The target was the RNA polymerase sigma-70 factor from Sphingobacterium, possibly just one domain of it.

Target sequence: MQHTEKSILESIKMKDKKGLESLFRQFYRPLVMYAGQYLDRLDEAEDLVQEVFVRLWERESLQNVDSKLYSYLYTSVRNACLNRLESLKAVKQYALDELTDIAEEQPFDEGAWATYIQKVHDEIDKLPERTQMIFRAIVIDKRKYKDVAQEMEISTNTIKTSLSRAFARLRTIFKDDDMALFMLFCICTRILK

Starting minibinder: MYENLSEEEKEELRREKRELIRRAERILEKAERGEAINRRELDSVVAEFAYQWDYVPELFFFE

This is the structural model for those sequences.
Amino acid sequence: MQHTEKSILESIKMKDKKGLESLFRQFYRPLVMYAGQYLDRLDEAEDLVQEVFVRLWERESLQNVDSKLYSYLYTSVRNACLNRLESLKAVKQYALDELTDIAEEQPFDEGAWATYIQKVHDEIDKLPERTQMIFRAIVIDKRKYKDVAQEMEISTNTIKTSLSRAFARLRTIFKDDDMALFMLFCICTRILK
Amino acid sequence: MYENLSEEEKEELRREKRELIRRAERILEKAERGEAINRRELDSVVAEFAYQWDYVPELFFFE
Repeated sequence: MQHTEKSILESIKMKDKKGLESLFRQFYRPLVMYAGQYLDRLDEAEDLVQEVFVRLWERESLQNVDSKLYSYLYTSVRNACLNRLESLKAVKQYALDELTDIAEEQPFDEGAWATYIQKVHDEIDKLPERTQMIFRAIVIDKRKYKDVAQEMEISTNTIKTSLSRAFARLRTIFKDDDMALFMLFCICTRILK
Repeated sequence: MYENLSEEEKEELRREKRELIRRAERILEKAERGEAINRRELDSVVAEFAYQWDYVPELFFFE
């Protein structure tokens, strides 16, 4: 494992194209699958990943990477996907305003939204009492860490630990419930109250 | 991971969160008007949120 990444990085630092070829062979398919989470078409995801590799090589961006090569690649692809979506969103929004009622729009029942909002609040309400108080104060109400710590007479480390546990629990509960996750996002960012 | 990021990297994550918020707001505005929503756009927002929640949850309790 480590020898493979280290060997690839050494080849790239020596400006050996075989390093880039090895990286491409090893990561192409995983990166295309990752890009496919953002892009609708497989050929579009393939083109994007190829474009990222070409760009990284032409800019010599990999020459300065000392470790975490795999994380750097996934971040680069993610950023490229988001930039592609931003450009497509501008074009698609213009076209989608004329197509909203035809094929790609899906009706969403307003009553179901209220159900998902309640589901999120119900799970927040099920958190242990101290954890629930911390979560609401920090995440929902956006109060400062130190103010809440002083008021509740606990350390900031206790607040961090409590928040980490709450985040893990809610993520597990909602891991396959995209609508509940959407509503959780809206509640956590005060789009909804 | 968040603690090891530069202030420039943290600010980029904050910008990404703000853009995600704007996307979610547009979806909710359509729903509040009784309009159909683009399910692909909603799924995209959720995927990005789940990523932030899993890997940089600090965005939601440090900001």

Every structure and binding outcome here was predicted computationally, and nothing was measured in an assay.

The first step combined E48D and D54I. Binder E48 had no steady contact, while D54 formed a salt bridge with target R171. With both introduced, what we saw was looser predicted binding. The pose shifted, and neither new residue held a contact. Losing the charge pair was the likely cost, though D54I was not tested alone. The starting design remained the template.

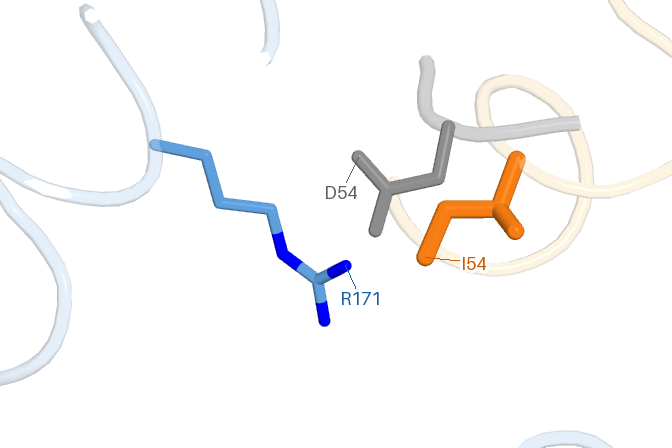
D54I beside target R171, with the old side chain gray, the new one orange and target residues blue. Only one of the repeated predictions is pictured each time, with dashes for its possible hydrogen bonds; the text goes by what most predictions agree on, which may be fewer bonds.

Next, P57W replaced a third-helix proline that rested against target F167. The binder bearing it was predicted to stick about as well as the template. In a shifted pose, W57 lay against target K160 and L163, and binder F61 reached target I138 and V139. The new packing apparently offered no net advantage, and the template stayed.

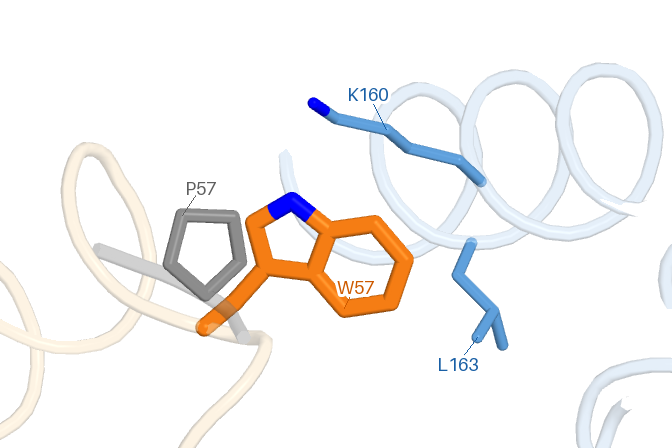
P57W with target K160 and L163, the old binder overlaid on the new pose.

A24V and I27M came together in the first helix, where A24 touched target F182 and F185, and I27 touched F182. Modelled binding dropped. Both positions kept their partners and V24 added target I191, but the binder moved, separating its L28 from target L192 and its A31 from target W113. One or both replacements may have fitted this snug face poorly. Neither was kept.

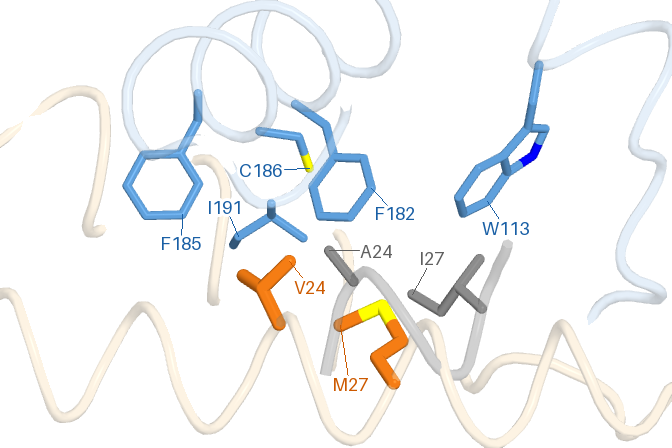
A24V and I27M with target W113, F182, F185, C186 and I191.

The next step paired L28A with D43S. Binder L28 lay among target W113, F182, C186, I191 and L192, while D43 sat close to the like-charged target D178. The variant's predicted affinity came out ahead of the template's. As the pose shifted, A28 retained only W113 and F182, S43 hydrogen-bonded to D178, and binder E32 and R39 met target W113 and M179, respectively. Trading repulsion for a hydrogen bond plausibly helped, and the smaller alanine may have let the helix settle, but their shares could not be separated. This became the template.

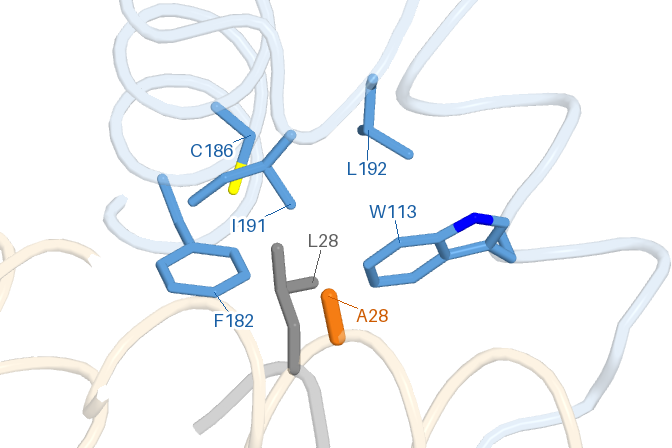
L28A with target W113, F182, C186, I191 and L192.

A50F enlarged a second-helix alanine that only grazed target R171. This variant probably bound more strongly, according to the prediction. F50 packed against target R171 and L181, suggesting that the ring filled spare room between the leucine and the arginine's nonpolar stem. Binder A36 also met target E105, while A28 lost target F182 and E32 lost target W113. The template now carried L28A, D43S and A50F.

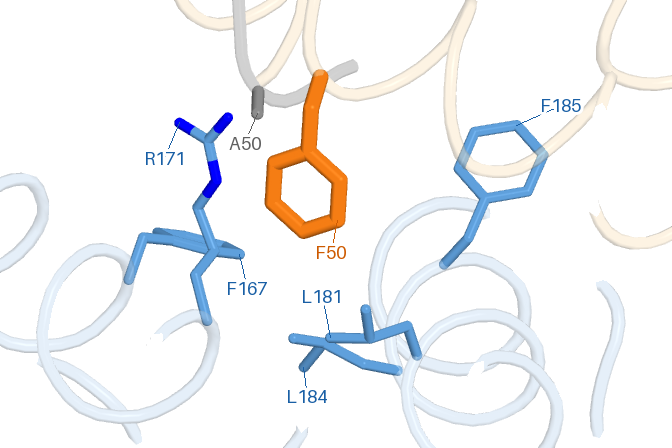
A50F with target F167, R171, L181, L184 and F185.

Then came A31L with E58P. In the template, A31 touched target F108 and W113, and E58 formed a salt bridge with target K160. The bottom line was poorer predicted binding, so both were discarded. L31 added target M179 and F182, and P58 touched target L163, but the pose moved and binder A28, I37 and W53 each lost a partner. The missing salt bridge, a proline within a helix or crowding by leucine could each have contributed.

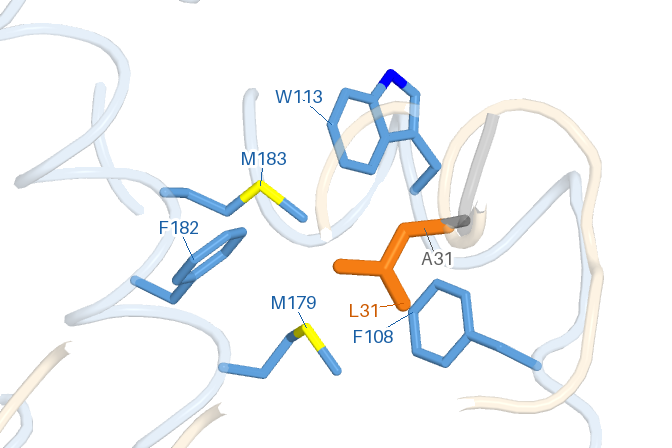
A31L with target F108, W113, M179, F182 and M183, the old binder overlaid on the new pose.

F49Y added a hydroxyl to the second-helix ring that leaned on target F185. With it introduced, predicted binding became far looser, and the template stood. Y49 still touched F185, and the small contact gains elsewhere did not explain the fall. A reasonable guess was that the hydroxyl entered a greasy site with no partner to replace its hydrogen bonds to water.

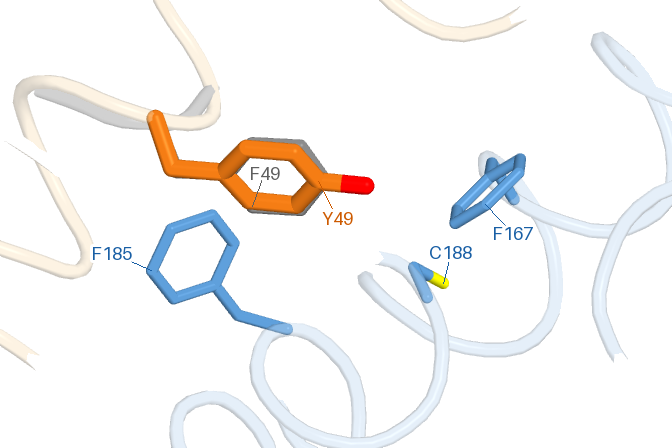
F49Y with target F167, F185 and C188, the old binder overlaid on the new pose.

F49V put a small, branched side chain in place of that same ring on target F185. The binder bearing it stuck worse than the template in the model, and was set aside. V49 kept the contact and binder F60 gained one with F185, but in the shifted pose binder L20 and V45 lost F185, and W53 lost target L163. Valine was probably too short to support the surrounding packing.

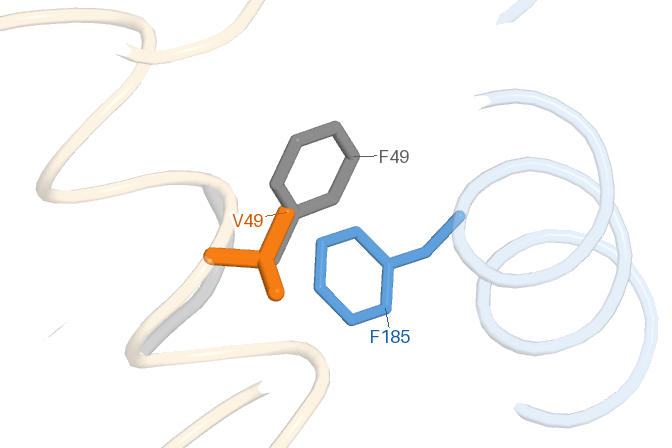
F49V with target F185, the old binder overlaid on the new pose.

A31D and F62L changed the alanine against target F108 and W113, and the tail phenylalanine against target Y145, K160 and L163. Computed binding held roughly steady. D31 kept both neighbors and hydrogen-bonded to W113, whereas L62 retained only Y145. The shifted binder gained contacts with target K68, S71 and T75, while its F61 lost target V139 and F167. Gains and losses may have cancelled, and the template was unchanged.

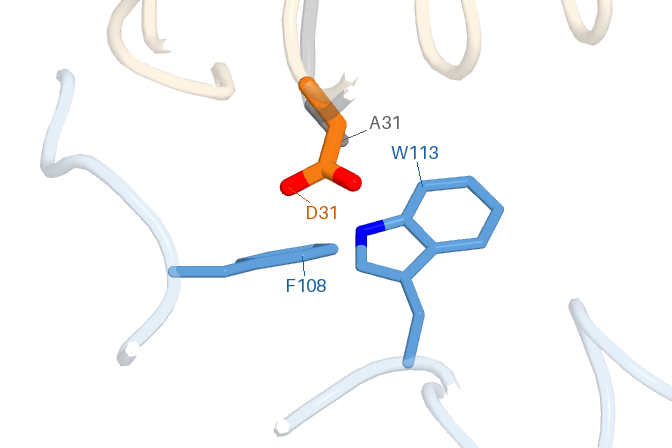
A31D with target F108 and W113, the old binder overlaid on the new pose.

S44E lengthened a second-helix residue that had no consistent partner. Its predicted affinity came out about even with the template's. E44 reached target S71 and T75 without a salt bridge, and binder F60 lost target T189. Touching this polar edge seemed to be worth little, and the substitution was not kept.

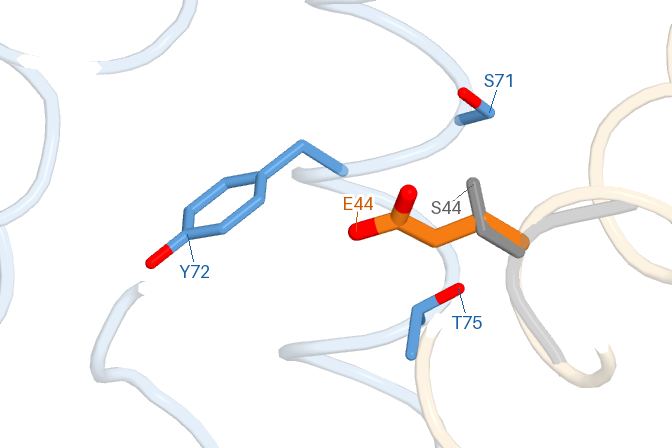
S44E with target S71, Y72 and T75, the old binder overlaid on the new pose.

I21M and F49W were tried together, replacing the first-helix isoleucine on target T189 and I191 and the phenylalanine on target F185. The variant was expected to bind less strongly and was dropped. The pose shifted, M21 lost I191, and W49 spread across target F167, L184 and F185. Tryptophan may have been too bulky for a site suited to phenylalanine, though the methionine could also have been responsible.

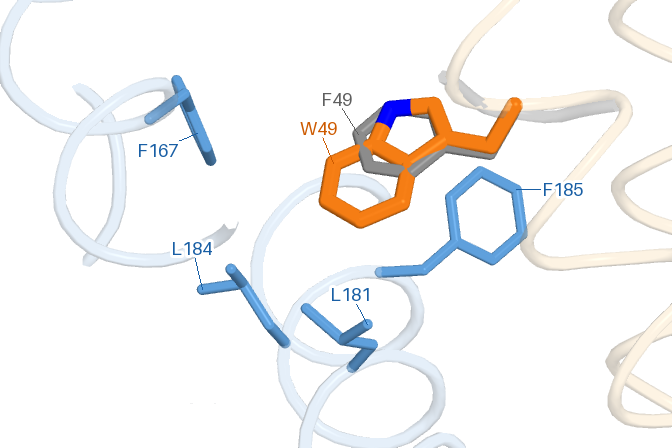
F49W with target F167, L181, L184 and F185, the old binder overlaid on the new pose.

Another step joined I21Y to R40K. Binder I21 again started on target T189 and I191, while R40 had no lasting contact. The bottom line was weaker modelled binding, leaving the template in place. K40 formed a salt bridge with target E104, and Y21 touched target F185 and T189, but Y21 lacked I191 and binder F60 lost T189. Both replacements of I21 had given up I191, hinting that isoleucine's shape mattered, although neither was tested alone.

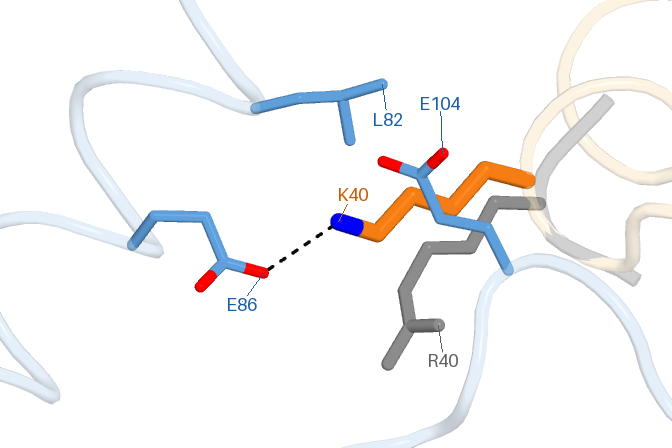
R40K with target L82, E86 and E104, the old binder overlaid on the new pose.

Y55F removed the hydroxyl from a second-helix tyrosine with no steady target contact. With it introduced, we saw about the same predicted binding. In a shifted pose, F55 touched target S71 and binder Y51 met target R78, while F60 left target T189. The position appeared peripheral, and the template stayed.

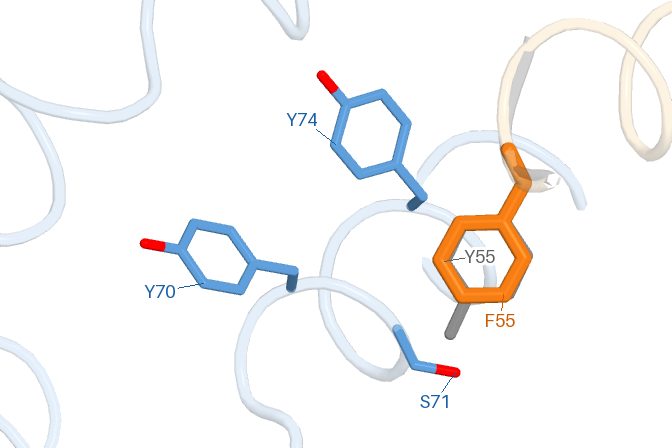
Y55F with target Y70, S71 and Y74, the old binder overlaid on the new pose.

N4D and Y51F changed a loop residue and a second-helix residue, neither in regular contact with the target. The binder bearing them was predicted to stick about as well as the template, which was retained. D4 remained free, F51 touched target Y34, and binder F60 again lost target T189. Both positions probably lay too far outside the main interface to matter much.

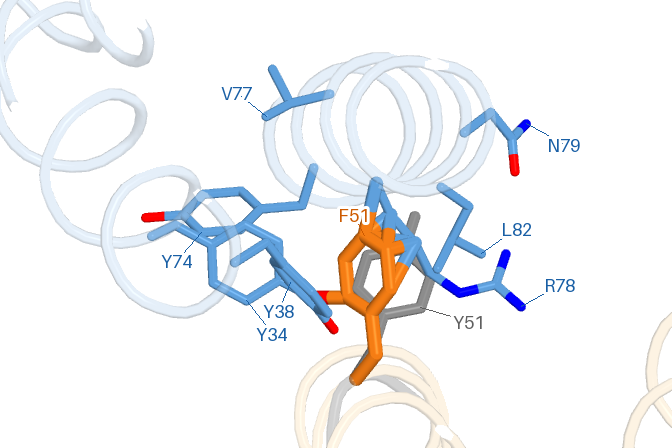
Y51F with target Y34, Y38, Y74, V77, R78, N79 and L82, the old binder overlaid on the new pose.

P57W was then tried with F62W. In this template P57 had no steady partner, while F62 lay against target Y145, K160 and L163. Modelled binding dropped. W57 touched target L163, S164 and F167, and W62 kept only K160. Despite gains elsewhere, the shift pulled binder W53 off target L163 and F167 and broke the salt bridge from D54 to target R171. The bulky pair may have displaced established contacts. P57W alone had been neutral, but on a different template, so F62W could not take all the blame.

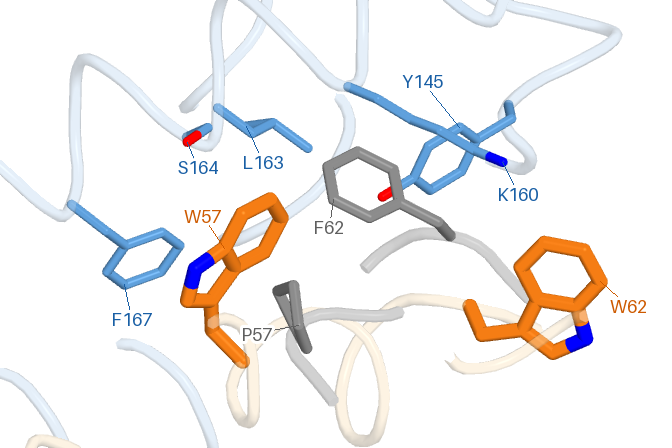
F62W and P57W with target Y145, K160, L163, S164 and F167, the old binder overlaid on the new pose.

The best design overall carried L28A, D43S and A50F. It was predicted to bind far better than the starting design, with a confidently modelled interface.

Final sequence: MYENLSEEEKEELRREKRELIRRAERIAEKAERGEAINRRELSSVVAEFFYQWDYVPELFFFE

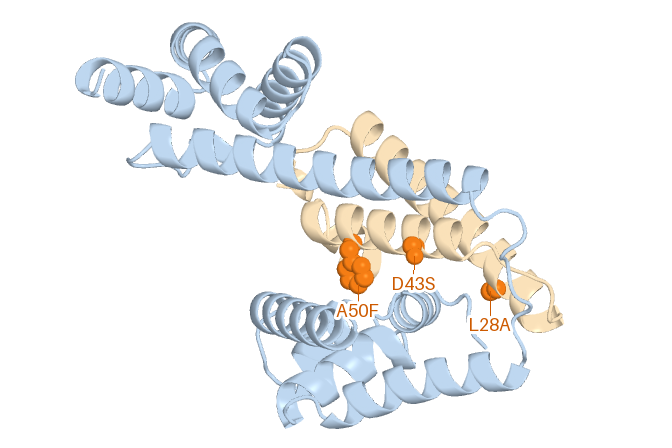
The final complex, with the target pale blue, the binder pale orange and the side chains changed from the start as orange spheres.

The predictions favored a closely fitted hydrophobic face. Binder L20, A24, I27, L42, V45, V46 and F49 covered target F182, F185 and their neighbors, with I21 against target T189 and I191. Position 49 preferred phenylalanine to valine and especially to tyrosine, and position 50 preferred phenylalanine to alanine. Binder A28 and A31 sat against target W113, while the aromatic W53, F61 and F62 covered the patch around target Y145, L163 and F167.

Around that face, the favored design placed the acidic D54 and E58 opposite target R171 and K160, and a neutral hydrogen-bonding serine at 43 opposite target D178. Those polar choices were only tested within paired substitutions, so they were less certain.

The predictions argued against a hydroxyl at 49 and, more tentatively, against losing either salt bridge, replacing I21, placing an acid beside target D178, or adding bulk around positions 24 and 27 or at 57 and 62 together. Extra contacts from peripheral positions 44, 51 and 55 brought no clear predicted benefit.